A tyrosine on one helix of ribosome-binding factor A, from Blattabacterium cuenoti, marked the site for this design. Around it lay the rest of that helix's face and a neighboring strand, a mix of greasy side chains and polar groups. The binder was a helical miniprotein of 85 residues.

Target sequence: MNVLKKKKLLSILYIEMSQILNEDMRNNYCIQNLKNVIVTLIKIDMSSDINSMKIYIKIYPIFDKKIENFIVLRSNIYRKLLSKNLRYYVKKIPKLYFHVFNN

Starting binder: SDIEEFYQRAARMGPEEAVRFIKSIIKKNADKLDEETKEALEYLLDLLEEVVREIKEDGDEEAKFAYQTILIDIFSVLKRALESQ

Predicted structure:
């Protein structure tokens, strides 16, 4: 993959993955009364073969292992949501590995 | 909306100017923002300022992607807070 195509792929990944995670938290995470749960995408490390990517995130205001587990268990849903915007760039959506930083 | 217009203006600014612009929006609207929202915005601004430093001082071009997502998050919080009143 050439440099311009890789840069464009990363741009799409940062924006789309961030939106997917935040919408999923807002709509489907079952802890009520949290008005501003924010998932911030800090870094994406793409493997050289583009078969996997490590996604480094921070969660505000509450880090909870249950939130991390929720996201990890839903990785295939996130891959399906990404596929609509990534099919021009990759034949197969990379596997997603999430790493949550403590605040 | 007014908040969407502010986002579009911030997106056309240099990163340091955008930080100052966001701080002025929060200050001007402080009486309309509850404590939970102010704390969330402060957290996001701290992250944005860290990424701005990575862009300028370290020459980290990939930090520009994180900058864009944090900018979107800030204005999303502002929009929900100010347009619900």
């Amino acid at each position: 993959m050439n440099v311009l195509k890789k840069k464009k792929l990363l741009s799409i990944l940062y924006i789309e993955m961030s939106q997917i995670l935040n919408e999923d938290m807002r709509n489907n995470y079952c802890i009520q009364n949290l008005k501003n749960v924010i998932v911030t995408l800090i870094k994406i490390d793409m493997s050289s073969d583009i078969n996997s990517m490590k996604i480094y995130i921070k969660i505000y205001p509450i880090f909870d292992k249950k939130i991390e587990n929720f996201i990890v268990l839903r990785s295939n849903i996130y891959r399906k949501l990404l596929s609509k915007n990534l099919r021009y760039y990759v034949k197969k959506i990379p596997k997603l590995y999430f790493h949550v930083f403590n605040n | 909306s007014d908040i969407e217009e502010f986002y579009q203006r911030a997106a056309r600014m240099g990163p340091e100017e955008a930080v100052r612009f966001i701080k002025s929006i929060i200050k001007k609207n402080a009486d309309k923002l509850d404590e939970e929202t102010k704390e969330a915005l402060e957290y996001l601004l701290d992250l944005l300022e860290e990424v701005v430093r990575e862009i300028k001082e370290d020459g980290d071009e990939e930090a520009k992607f994180a900058y864009q997502t944090i900018l979107i998050d800030i204005f999303s919080v502002l929009k929900r807070a100010l347009e619900s009143q």

Every structure here was predicted, and every gain or loss in binding came from a computed assessment of the interface, with nothing measured.

At the start, the binder's fourth helix laid F65 against that tyrosine, target Y14, with T69 touching target Y14 and S18. Its third helix put A40, Y43, L44 and L47 along target I38, T40 and Y60, while binder D34 and E36 reached target K35. Each trial mutated the running best and was compared with it.

Trial 1, D73A, scored far below the starting design. On the fourth helix, the aspartate had only grazed target S18, N22 and I38 through T40. With alanine the binder shifted, and its L47 and I70 came off target T40. Such faint contacts at position 73 did not explain so large a fall.

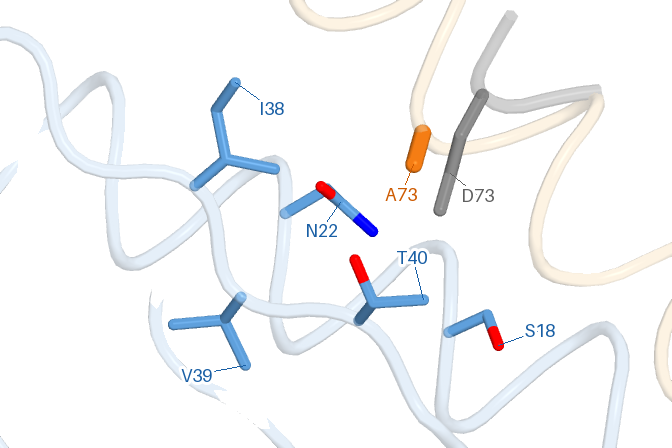
D73A beside target S18, N22, I38 and T40, with the old side chain gray, the new one orange and target residues blue. Only one of the repeated predictions is pictured each time, with dashes for its possible hydrogen bonds; the text follows the consensus of the predictions, so the two can differ.

With F65A in trial 2, computed binding dropped sharply, and the binder could no longer be placed reliably. The phenylalanine had covered target L10, S11 and Y14. Alanine's lone methyl group was probably too short to reach that patch.

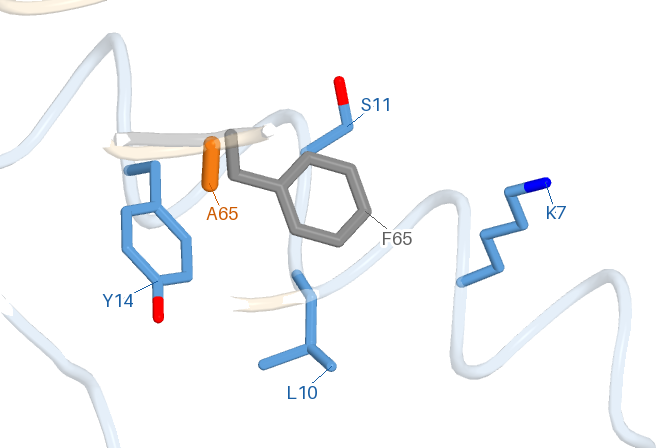
F65A overlaid on the earlier design's pose, near target L10, S11 and Y14.

Trial 3 tried D73L, and predicted binding was greatly reduced. Leucine resembles aspartate in shape but has no charge, and might have suited nearby target I38. No dependable complex emerged, however, so there were no new contacts to supply a reason.

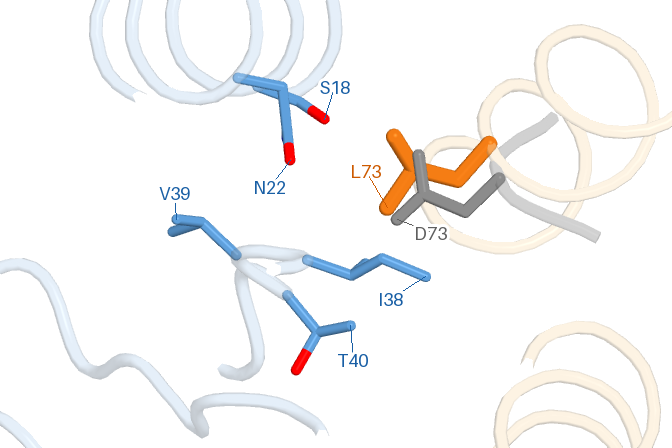
D73L with target S18, N22, I38 and T40.

E16A/A40Q/E62L, in trial 4, ranked far lower and left the binding mode uncertain. Binder E16 had made no steady contact, and E62 had only brushed target Y14. A40 had nestled against target N36 and Y60, making it the likeliest suspect, though any of the three mutations could have contributed.

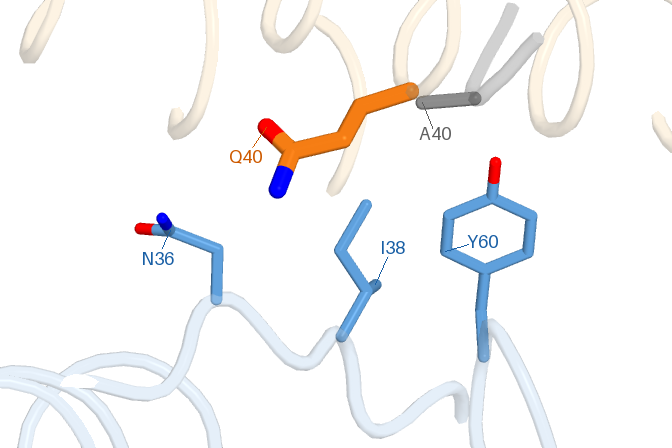
A40Q with target N36, I38 and Y60.

In trial 5, A66Q/R80D improved predicted binding and became the running best. Where alanine had hardly reached the target strand, Q66 rested on target I42 and hydrogen-bonded to its backbone. Binder R80 had hydrogen-bonded to target N36 but also sat near the like charge of target R26, whereas D80 formed a salt bridge with that arginine. Binder I72 also gained contact with target Q19, while L47 and I70 left target T40. Both mutations made chemical sense, but their shares of the gain could not be separated.

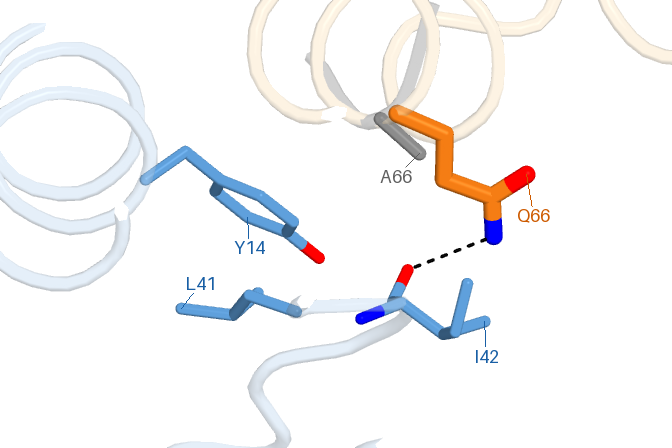
A66Q beside target Y14, L41 and I42.

Computed binding went down in trial 6, with E62Y. Both the glutamate and the tyrosine lay against target K43, so the ring found no new partner. Losing a negative charge beside a lysine may have been the cost, although no salt bridge had been evident.

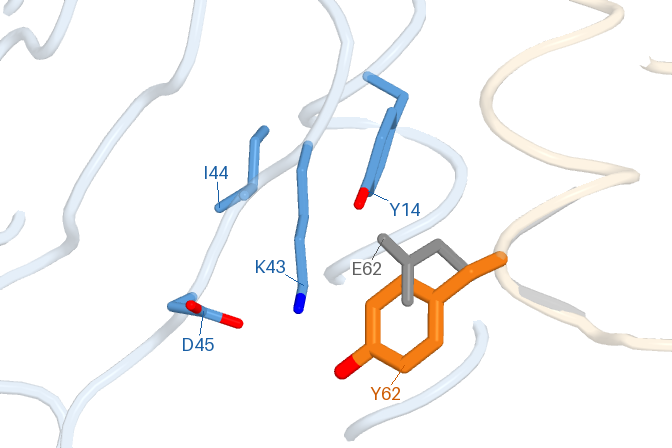
E62Y near target Y14, K43, I44 and D45.

Trial 7, L47Q/F65L/S76G, scored level with the running best and was not kept. Leucine at 65 covered target L10, S11 and Y14 as phenylalanine had, suggesting that an aromatic ring was dispensable. Binder position 47 stayed barely in reach of target K58, and G76 gave up serine's hydrogen bonds to target N22 and R26. Those bonds were either worth little or offset by other changes.

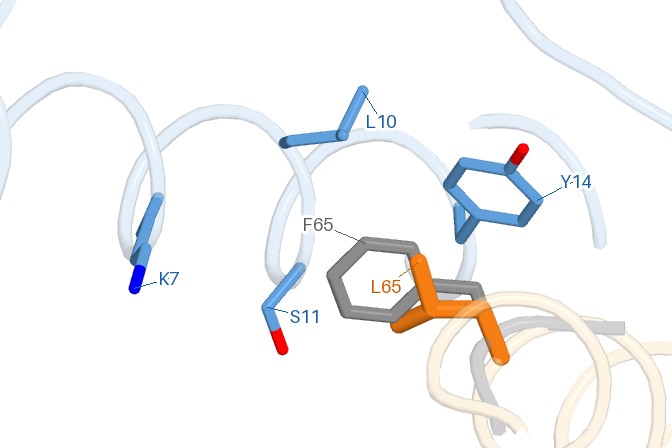
F65L with target K7, L10, S11 and Y14.

F65N alone, in trial 8, ranked higher and was carried forward. The asparagine kept contact with target Y14 while letting go of L10 and S11, so the contacts offered no clear reason for the gain. Taken with alanine and leucine, it suggested that this position needed enough length to meet the tyrosine but did not have to be greasy.

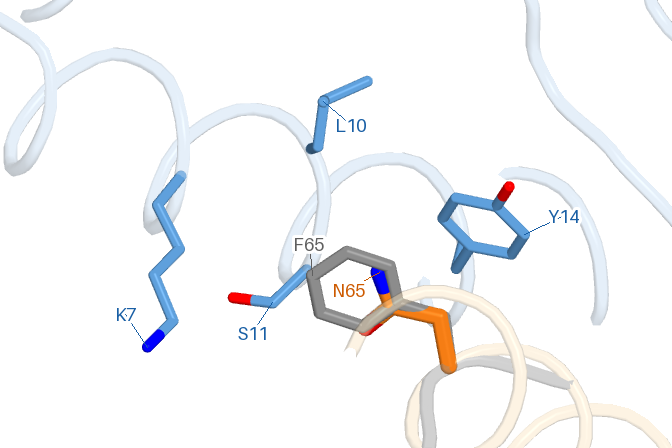
F65N with target K7, L10, S11 and Y14.

Trial 9 tested A40Q by itself, and it scored below the running best. On the third helix, the alanine had touched target Y60. Glutamine added target I38, but binder D73 lost its own contact there. The longer side chain may simply have traded one contact for another, which did not fully account for the decline.

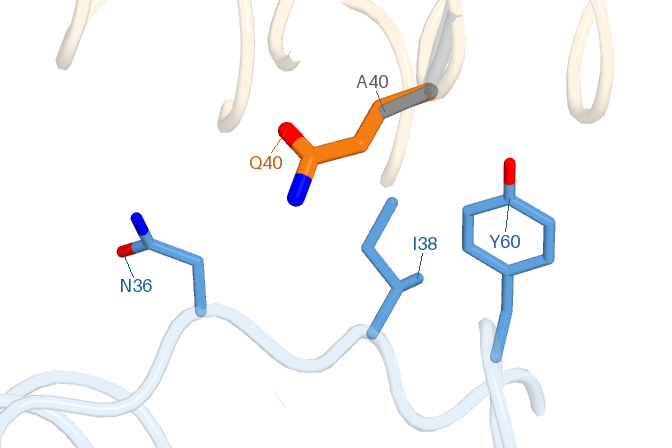
A40Q near target N36, I38 and Y60.

Predicted binding was essentially unchanged by E39D/A40K in trial 10, so the running best stood. Binder position 39 only skimmed target Y60 with either acid. K40 stretched across target N36, I38 and Y60 and hydrogen-bonded to N36, while binder D73 and V77 lost touch with I38. A long side chain could evidently fit here, with the new bond perhaps making up for the lost packing.

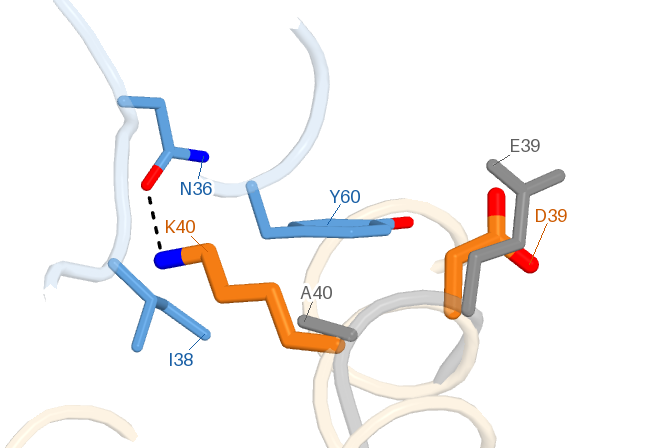
A40K and E39D with target N36, I38 and Y60.

Trial 11 brought T69A/I72A, and computed binding fell steeply. Binder T69 had touched target Y14, S18 and L41 and hydrogen-bonded to the L41 backbone. Alanine kept Y14 and made a backbone hydrogen bond to S18. Binder I72 had lain on target I15 and Q19, but A72 scarcely reached Q19. New contacts from binder Y43 and L47 to target T40 apparently could not compensate.

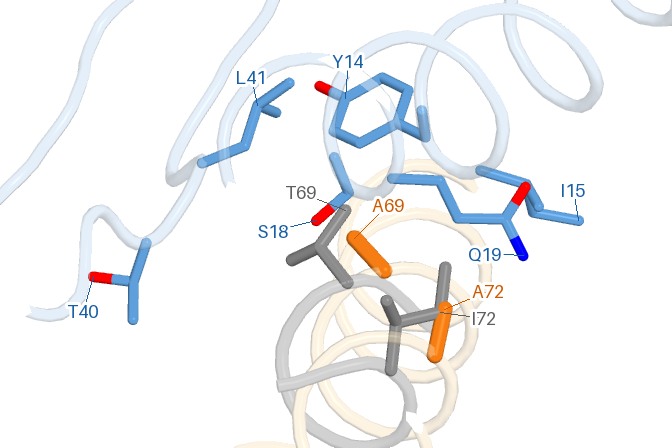
T69A and I72A among target Y14, I15, S18, Q19 and L41.

T69A/D73A/S76V scored above the running best in trial 12 and replaced it. V76 exchanged serine's hydrogen bonds for packing on target Q19, N22 and E23, whose side chains offer carbon stems beneath their polar tips. A69 sat against target Y14 and L41. A73 gave up hydrogen bonds to target N22 and T40, and binder Y43 and L47 engaged T40 instead.

No single mutation could claim the credit. Still, T69A appeared in both this trial and the previous one, pointing to I72A as the likelier culprit there. D73A, so costly in the starting design, was acceptable in this company.

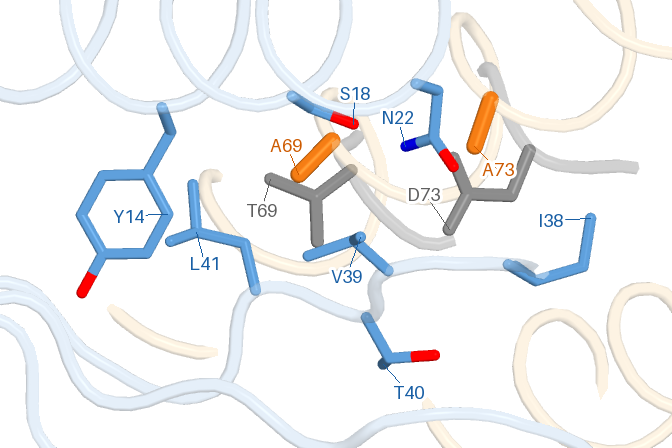
T69A and D73A with target Y14, S18, N22, T40 and L41.

Trial 13, I72V/V76S, ranked far lower. Valine at 72, one carbon shorter than isoleucine, kept target S18 and Q19 but lost I15. Serine at 76 barely met target N22 and did not recover its earlier hydrogen bonds. Binder Y43 and L47 also let go of target T40. Thinner nonpolar cover along the target helix was a plausible cause.

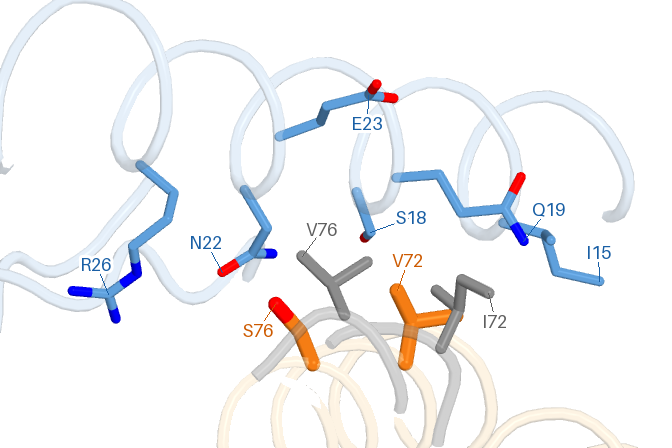
I72V and V76S facing target I15, S18, Q19, N22 and E23.

In trial 14, E36M/E62N/N65L greatly reduced predicted binding. Binder E36 and E62 had been at the fringe of the interface, whereas M36 leaned on target N36 and N62 hydrogen-bonded to target Y14. L65 added target L10 to the S11 and Y14 that asparagine had been touching. These richer contacts did not explain the loss, though removing two acids near a lysine-rich target may have mattered.

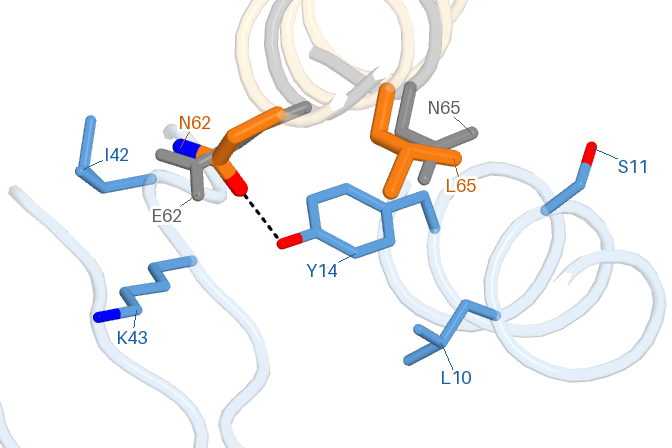
N65L and E62N with target L10, S11, Y14 and K43.

Y43I/A69Y/A73S, in trial 15, scored far below the running best and yielded no trustworthy placement. Isoleucine could not reproduce the hydrogen bond from binder Y43 to target T40. A tyrosine at 69 may also have been too bulky for the spot alanine had occupied between target Y14 and L41. Position 73 had been making only light contact, and the three effects could not be untangled.

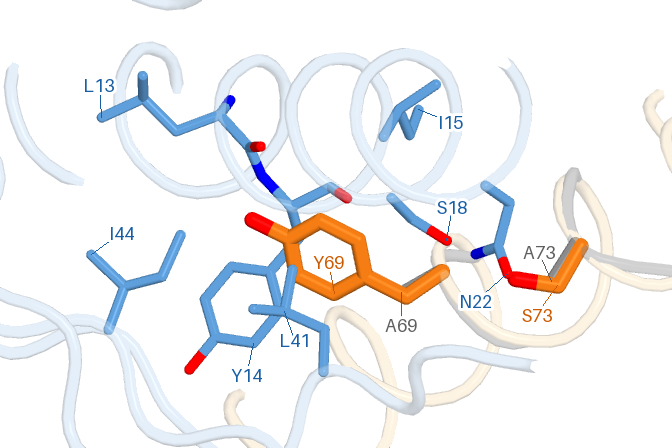
A69Y and A73S overlaid on the earlier design's pose, near target Y14, S18, N22 and L41.

Computed binding held steady with E39G/D80Y in trial 16, and the pair was not adopted. Y80 gave up the salt bridge but still lay on target R26, and it hydrogen-bonded to target N27. G39 made a backbone hydrogen bond to target Y60, while binder V77 lost R26. An acid at 80 thus seemed replaceable, perhaps because an aromatic ring also pairs well with arginine.

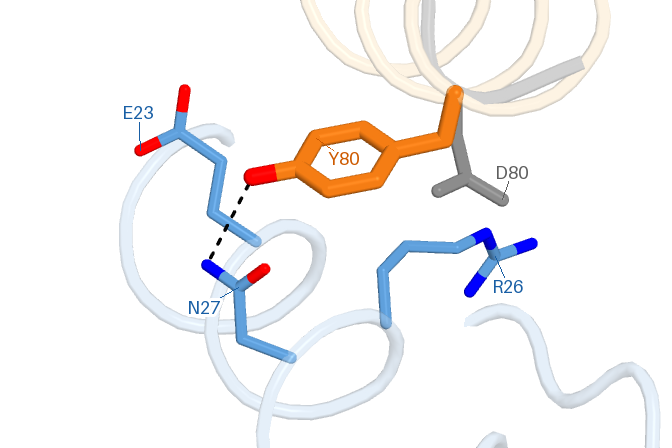
D80Y beside target E23, R26 and N27.

Trial 17, A69T/V76S, ranked far lower, with no reliable complex predicted. It restored two starting residues, removing valine's packing on target Q19, N22 and E23 and adding bulk beside Y14 and L41. Both residues had been tolerated alongside binder D73, so their value probably depended on their neighbors.

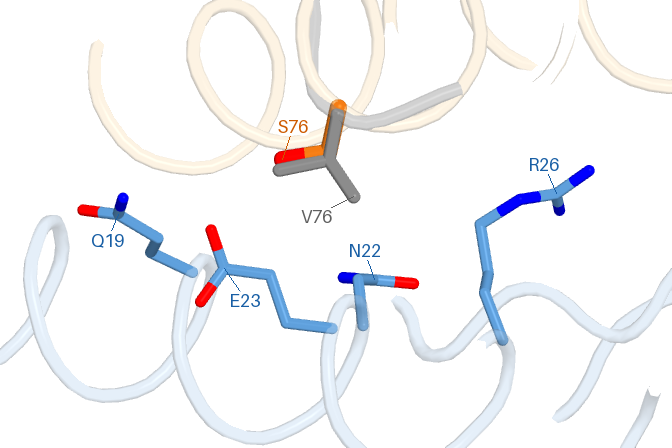
V76S overlaid on the earlier design's pose, near target Q19, N22, E23 and R26.

The best design overall came from trial 12 and carried F65N/A66Q/T69A/D73A/S76V/R80D. It ranked far above the start, with a confidently predicted interface.

Final binder: SDIEEFYQRAARMGPEEAVRFIKSIIKKNADKLDEETKEALEYLLDLLEEVVREIKEDGDEEAKNQYQAILIAIFVVLKDALESQ

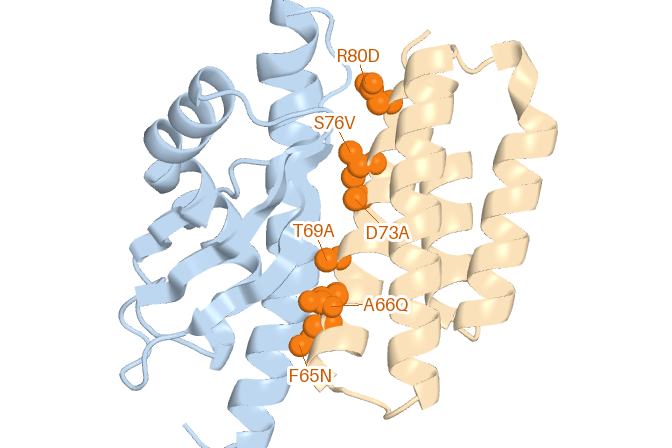
The final complex, with the target pale blue, the binder pale orange and side chains changed from the start as orange spheres.

The predictions favored a binder helix running along the target from Y14 to R26. That meant asparagine at 65 against target Y14, glutamine at 66 reaching the target I42 backbone, and a small residue at 69 beside target Y14 and L41. Further along, they favored isoleucine at 72 over target I15, S18 and Q19, and valine at 76 on target Q19, N22 and E23, paired with alanine at 73. Aspartate or tyrosine at 80 suited target R26. On the third helix, binder A40, Y43, L44 and L47 covered target I38, T40 and Y60.

The single mutations to avoid, by these predictions, were alanine at 65, glutamine at 40, tyrosine at 62 and leucine at 73. Combinations that shrank 72, returned 76 to serine or put tyrosine at 69 also fared badly. Extra contacts alone did not guarantee better computed binding, and positions 69, 73 and 76 were best judged as a group.